Editing a minibinder against a YtkA-like domain

The target is a YtkA-like domain-containing protein from Actinomycetes.

Target sequence: MKVAGTRYTVTVLPADPVEVWVTSGRVEAVTLAAVMPSMGHARPPVGTVQADVGRFVAEEDMFAMDGVWELSITLSGAQGREVITFSAVIST

Starting binder sequence: QYLLPPGAEPLYVSFYLEDDGDGIWRLTGNLIFSYEHNGKTWYIIITTKKKVASDIDEEEIEEIEEELEEKAYEKFEEAVEKYFLQ

Structure prediction before any mutation:
Amino acid sequence: MKVAGTRYTVTVLPADPVEVWVTSGRVEAVTLAAVMPSMGHARPPVGTVQADVGRFVAEEDMFAMDGVWELSITLSGAQGREVITFSAVIST
Amino acid sequence: QYLLPPGAEPLYVSFYLEDDGDGIWRLTGNLIFSYEHNGKTWYIIITTKKKVASDIDEEEIEEIEEELEEKAYEKFEEAVEKYFLQ
Repeated sequence: MKVAGTRYTVTVLPADPVEVWVTSGRVEAVTLAAVMPSMGHARPPVGTVQADVGRFVAEEDMFAMDGVWELSITLSGAQGREVITFSAVIST
Repeated sequence: QYLLPPGAEPLYVSFYLEDDGDGIWRLTGNLIFSYEHNGKTWYIIITTKKKVASDIDEEEIEEIEEELEEKAYEKFEEAVEKYFLQ
């Protein structure tokens, strides 16, 4: 699933673990966050490892349960810091 | 061909096998849909799974993948009803 910000463009793969592929821009670090608005509480941010150039793999499972999630991808790199957000429904 | 509610579009399909041990594997399907609701785009992420024998052949895998995809479309429709239409 392709998501674009002003500095970076990414493809998000909601596999287990979640992967973020940077398709535009030069990124050094990616952090993932998710919150269920119904619970009003954010889980701690999830770090990633760069398994390949521009391919970032989440270090932990992000989604503890099915439902509505707001996801945030924080990218840090040569063009600065950007947060990309999107809304999702998870059903497993 | 699958029927989708207005504003829905399939975006992504993948299937993969995992070893569960003792001659049992798990075939997992991941499907992503976009859904337009009240002027906003949502992403609906559906996972389906089925246990299979480790010696499963390609034709049987393809049949199960079709079954999992069909179930994923059913789960998508249920998710739209549950989260957007009540």

All structures here are computed, and each outcome comes from comparing predicted interfaces, not from measurement.

Round 1. Ser14 to Val, in the binder's first strand, leaves the ranking about level. Neither side chain keeps a steady hold on the target, so the added hydrophobic surface seems to have nothing to cover. The starting design remains the template.

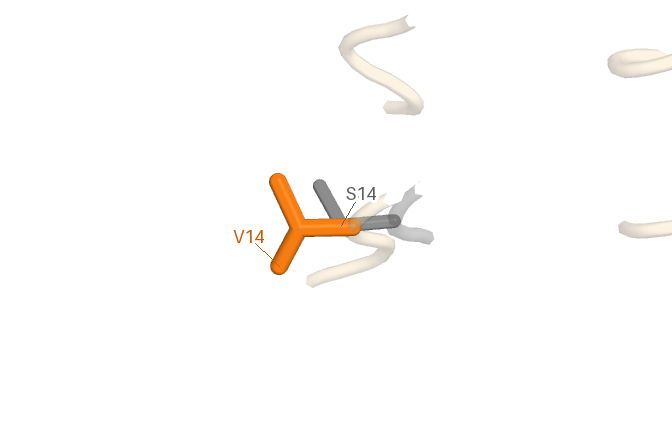
Ser14 to Val, with no target residue near enough to draw; close-ups show old side chains in gray, new ones in orange and target residues in blue. Only one of the repeated predictions is pictured each time, with dashes for its possible hydrogen bonds; some don't hold up in repeat predictions, and the text doesn't count them.

Round 2. Tyr12 to Arg, in the first strand, and Ile45 to Tyr, in the third, are together predicted to bind far worse. In the template, Tyr12 rests on the target's Leu13, while Ile45 lies against the target's Pro14 and Ile90 and shares backbone hydrogen bonds with its Val89 and Ser91. The edited binder cannot be placed reliably. A bulky ring may crowd the paired strands, but the effects of the two edits cannot be separated.

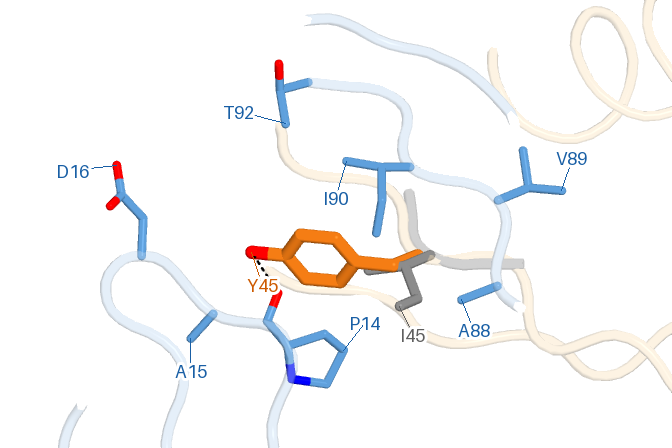
Ile45 to Tyr, near the target's Pro14, Ala15, Val89 and Ile90.

Round 3. Ile45 to Thr ranks lower. Threonine keeps the backbone pairing, meets the target's Pro14 and Ala15 and hydrogen-bonds to the Pro14 backbone, but leaves Ile90. A few contacts form elsewhere, while the binder's Lys40 loses its salt bridge to the target's Glu70 and the binder's Tyr43 parts from the target's Phe86 and the Ser87 backbone. A smaller, polar side chain seems to loosen the fit along the strand.

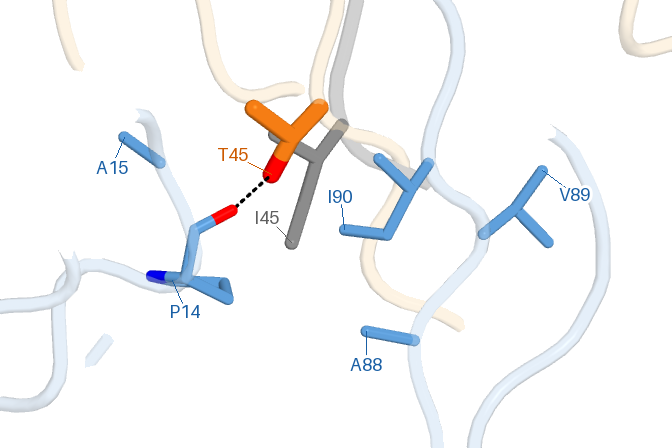
Ile45 to Thr, beside the target's Pro14, Ala15 and Ile90.

Round 4. Trp42 to Phe, in the third strand, makes little difference to predicted binding. Tryptophan covers the target's Val68 and Ser87, and phenylalanine reaches only Ser87. A single ring appears sufficient, though the template keeps Trp42.

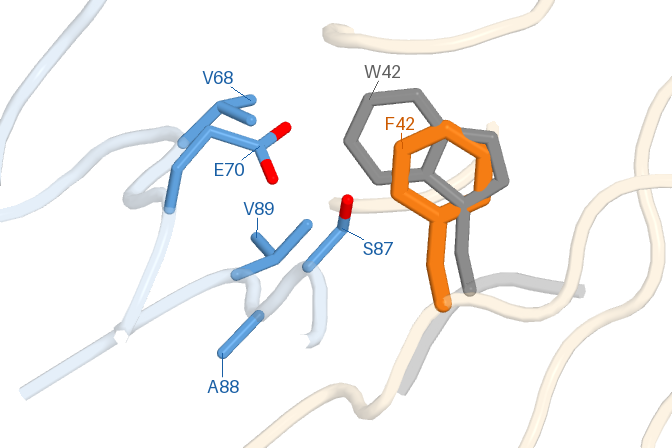
Trp42 to Phe, near the target's Val68, Glu70 and Ser87.

Round 5. Lys40 to His, in the third strand, with Lys75 to Asn, in the helix, is predicted to weaken binding greatly. Lys40 pairs its charge with the target's Glu70 and hydrogen-bonds to its Ser87, and Lys75 bonds to the backbone of the target's Thr92. The new design has no dependable docked arrangement. Both replacements are shorter and largely uncharged, so either could fail to maintain these links.

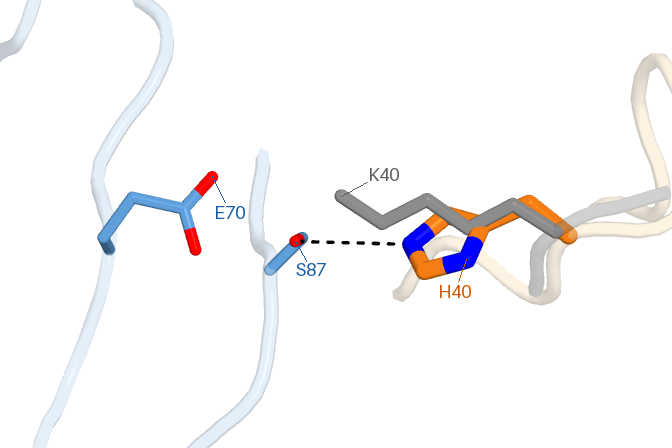
Lys40 to His, with the target's Glu70 and Ser87.

Round 6. Tyr43 to Phe and Ile44 to Val, neighbours in the third strand, rank about the same as the template. Phe43 preserves the contacts with the target's Met1 and Phe86 and the backbone bonds to its Ser87 and Val89. Val44 still meets the target's Val89. The lost hydroxyl and the extra carbon of isoleucine both look dispensable, but neither edit is adopted.

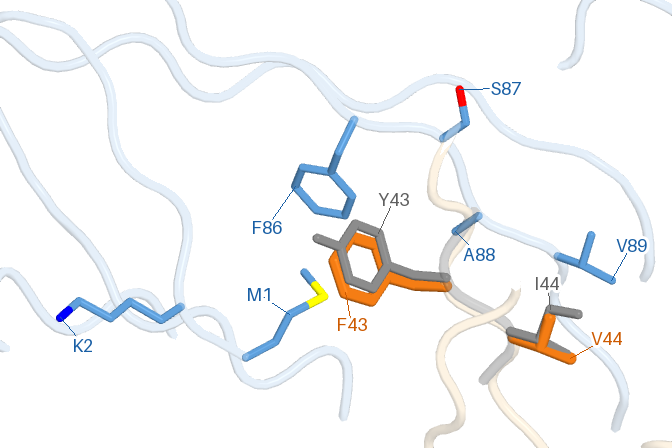
Tyr43 to Phe and Ile44 to Val, alongside the target's Met1, Phe86, Ser87 and Val89.

Round 7. Asn30 to Leu, in the second strand, is predicted to strengthen binding. Asparagine only grazes Ala15, in a target loop, whereas leucine settles against it. A nonpolar side chain probably suits that methyl group better than an amide, which needs hydrogen-bond partners. This design becomes the template.

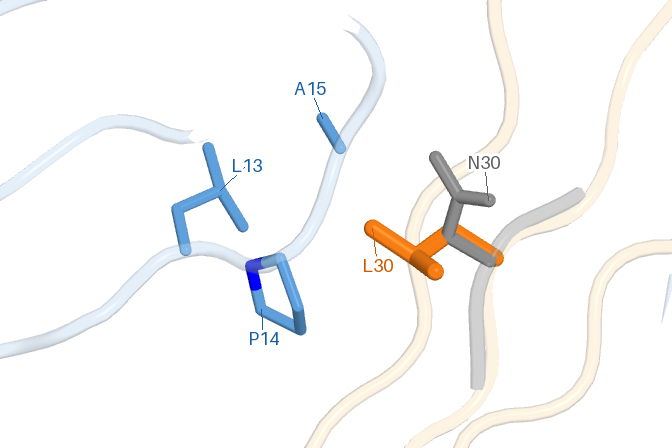
Asn30 to Leu, facing the target's Leu13, Pro14 and Ala15.

Round 8. With Tyr83 to Leu, in the helix, the design ranks lower. Tyrosine spans the target's Gly67, Val68 and Val89. Leucine keeps the valines but misses Gly67, and the binder's Phe84 also comes away from Val89. A broad ring likely covers this patch better, since glycine leaves the target's backbone open to a flat partner.

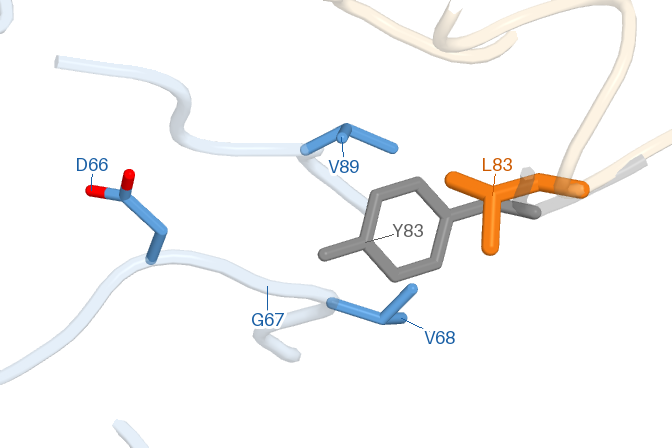
Tyr83 to Leu, over the target's Gly67, Val68 and Val89.

Round 9. Tyr12 to Arg combined with Tyr43 to Leu is predicted to bind worse. Arg12 only brushes the target's Leu13, where tyrosine made firm contact. Leu43 keeps the backbone pairing and the target's Met1 and Phe86, trading its Val3 for Pro14 and Ala88. Losing either aromatic ring could account for the decline.

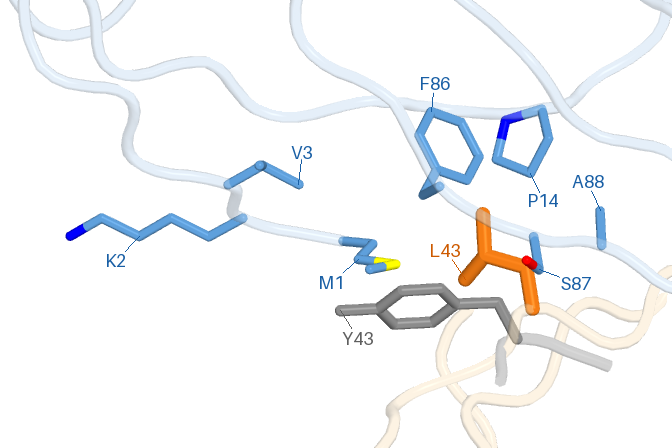
Tyr43 to Leu, among the target's Met1, Val3, Pro14, Phe86 and Ala88.

Round 10. Thr47 to Leu, in the third strand, lowers the ranking. Both residues bond through their backbone to the target's Ser91 and lie against its Thr92, and the binder's Leu30 even gains the target's Pro14. The contacts do not explain the drop, though threonine's branched side chain generally favors strand geometry.

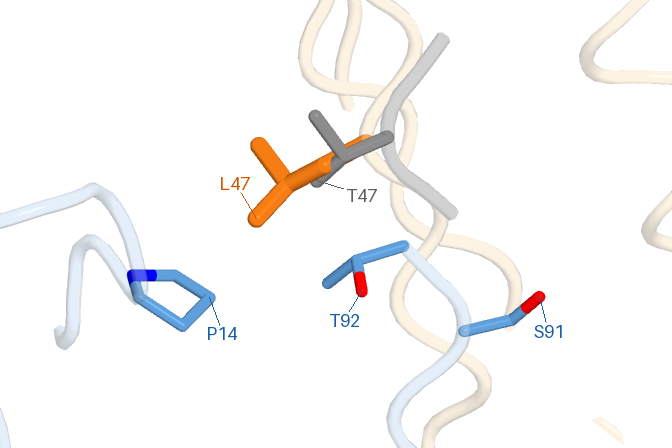
Thr47 to Leu, beside the target's Ser91 and Thr92.

Round 11. Predicted binding weakens with Phe84 to Tyr, in the helix. Phenylalanine sits against the target's Val89, while tyrosine has no lasting contact with the target. The hydroxyl may draw the ring away from this nonpolar spot.

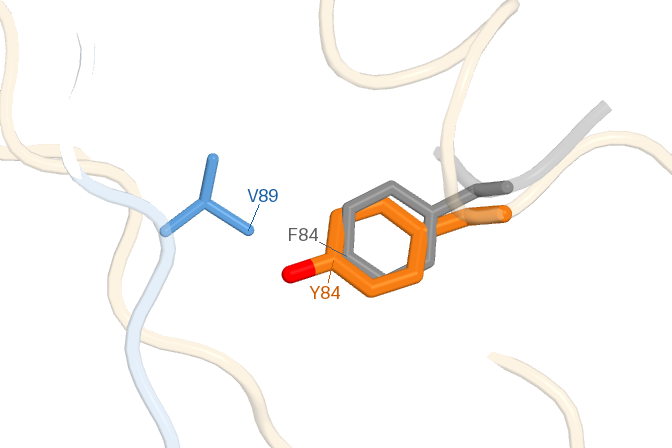
Phe84 to Tyr, near the target's Val89.

Round 12. Lys40 to Tyr together with Ile45 to Asn ranks far lower, and the binder's placement becomes uncertain. One edit removes the charge that pairs with the target's Glu70. The other puts an amide where isoleucine met the target's nonpolar Pro14 and Ile90. Either could unsettle the third strand.

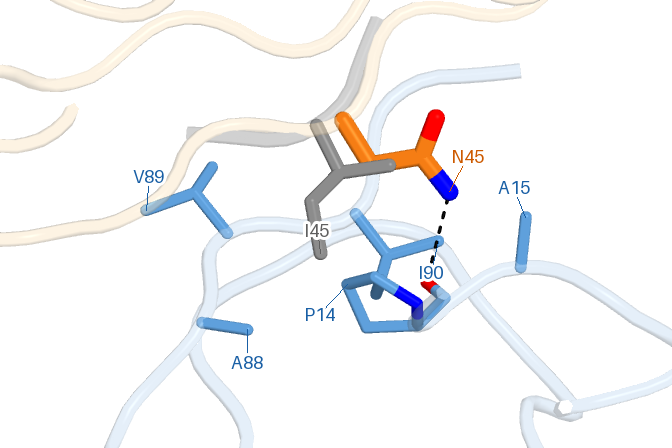
Ile45 to Asn, near the target's Pro14, Val89 and Ile90.

Round 13. Ile44 to Leu leaves predicted binding essentially unchanged. Both isomers contact the target's Val89, which suggests that hydrophobic character matters more here than exact shape. The template retains isoleucine.

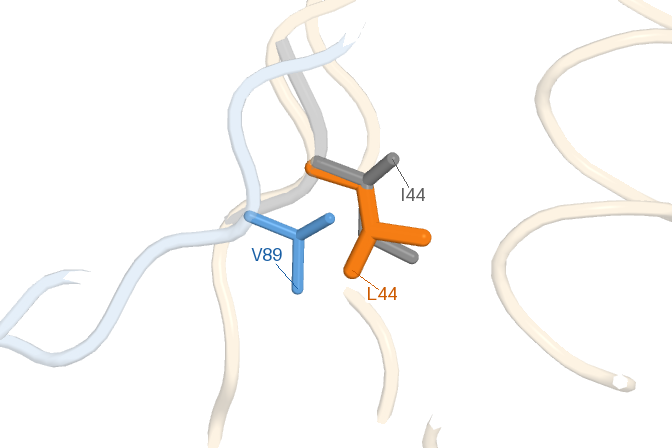
Ile44 to Leu, next to the target's Val89.

Round 14. Lys40 to Asn is predicted to bind worse. The salt bridge to the target's Glu70 and the hydrogen bond to its Ser87 both disappear, and asparagine finds no steady partner. This lone edit supports a need for lysine's reach and charge, which the earlier histidine and tyrosine would not have matched either.

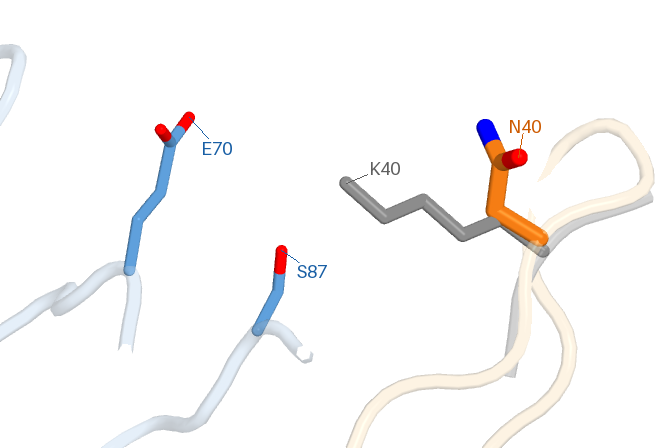
Lys40 to Asn, opposite the target's Glu70 and Ser87.

Round 15. Thr48 to Leu, in the third strand, and Phe76 to Val, in the helix, together rank higher. Neither original residue holds a contact with the target, nor does Val76. Leu48 just skims the target's Thr92, which the binder's Thr47 no longer lies against. These contacts do not explain the gain, which might come from adjusted packing within the binder. Both edits enter the template.

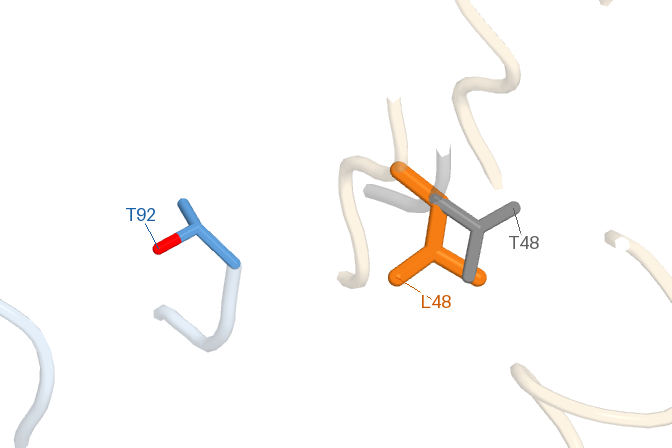
Thr48 to Leu, near the target's Thr92.

Round 16. Ile44 to Val with Phe84 to Tyr holds the ranking about steady. Val44 makes only a glancing contact with the target's Val89, and Tyr84 again lets go of it. The binder's Leu85 now meets Val89, while its Leu30 leaves the target's Leu13. Leu85 may be compensating, which would explain why the cost seen in round 11 does not recur. The template is unchanged.

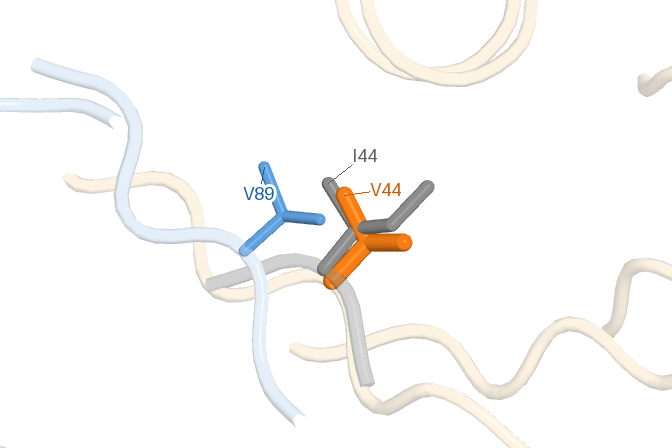
Ile44 to Val, beside the target's Val89.

Round 17. Tyr12 to Phe plus Tyr43 to Trp is predicted to weaken binding. Phe12 still rests on the target's Leu13. Trp43 keeps the backbone pairing and the target's Met1 and Phe86, and adds its Val3, Val12 and Ala88, while the binder's Trp42 also reaches Ala88. The wider contact does not account for the decline. The larger ring may fit awkwardly, but Phe12 could also be responsible.

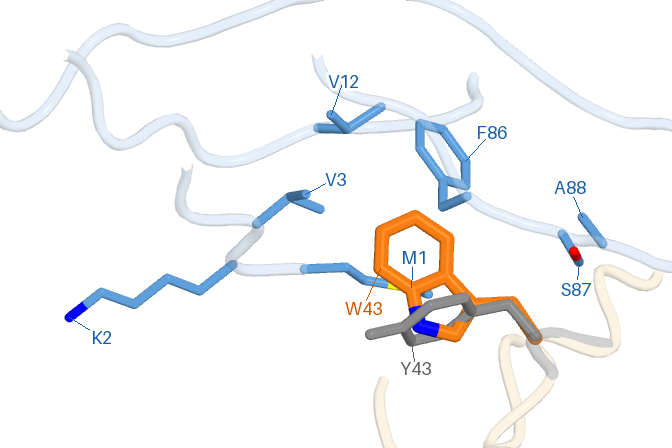
Tyr43 to Trp, among the target's Met1, Val3, Val12, Phe86 and Ala88.

Round 18. Tyr12 to Glu and Trp42 to Tyr are jointly predicted to bind better. Position 12 shifts from the target's Leu13 to its Met1, where glutamate lies against the residue and hydrogen-bonds to its backbone. Tyr42 keeps the target's Val68 and Ser87. The binder's Ile32 gains Met1, and its Leu30 gives up the target's Leu13 and Ala15. A carboxylate plausibly suits the start of the target chain, though neither edit is tested alone. Both are carried into the template.

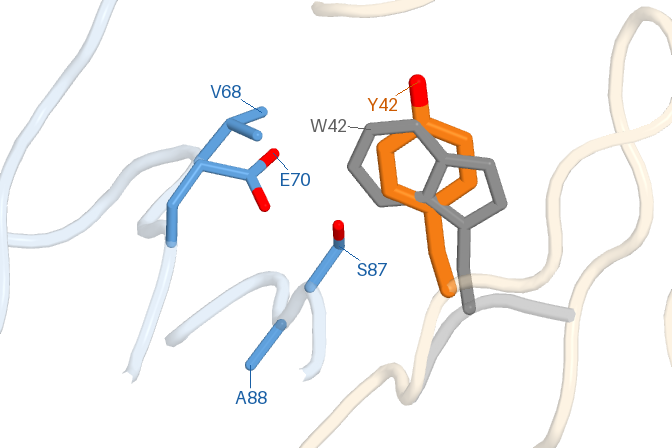
Trp42 to Tyr, near the target's Val68, Glu70 and Ser87.

Round 19. Tyr43 to Leu with Thr47 to Gly ranks far lower. Both positions keep their backbone bonds, but Leu43 exchanges the target's Val3 for Ala88, and the binder's Ile32 and Ile45 lose the target's Met1. The missing ring may loosen packing around Met1, and flexible glycine may destabilize the strand. The share of each is unknown.

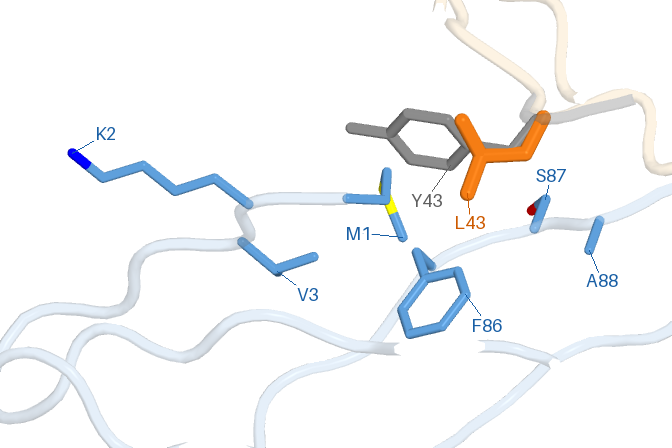
Tyr43 to Leu, with the target's Met1, Val3, Phe86 and Ala88.

The best design is the template from round 18, carrying Tyr12 to Glu, Asn30 to Leu, Trp42 to Tyr, Thr48 to Leu and Phe76 to Val. It ranks far higher than the start, and its interface is predicted with confidence.

Final binder sequence: QYLLPPGAEPLEVSFYLEDDGDGIWRLTGLLIFSYEHNGKTYYIIITLKKKVASDIDEEEIEEIEEELEEKAYEKVEEAVEKYFLQ

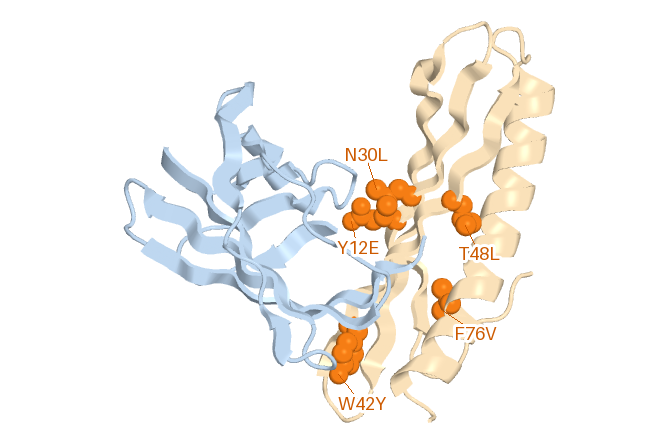
The final complex, with the target in pale blue, the binder in pale orange and the side chains that differ from the start as orange spheres.

The predictions favor a binder that lays a strand along the target's last strand, with binder positions 43, 45 and 47 bonding to the backbone of the target's Ser87, Val89 and Ser91. On that strand they favor isoleucine at 45, against the target's Pro14 and Ile90, and threonine at 47. Position 43 does best with a single aromatic ring over the target's Met1 and Phe86, and Lys40 supplies a long, positive partner for the target's Glu70. Position 42 tolerates different aromatics, and 44 accepts isoleucine, leucine or valine.

Around the strand, the predictions favor Tyr83 and Phe84 covering the target's Gly67, Val68 and Val89, and nonpolar Leu30 and Ile32 by the target's Pro14. Glu12, bonded to the backbone of the target's Met1, is favored in combination with Tyr42, and Leu48 in combination with Val76.

They weigh against removing the charge at binder position 40, making 45 polar, shrinking the ring at 83 or putting leucine at 47. Tyrosine at 84 is costly in one setting and tolerated in another. Leucine or tryptophan at 43, tyrosine at 45 and glycine at 47 also look worth avoiding, although each appears only alongside another edit.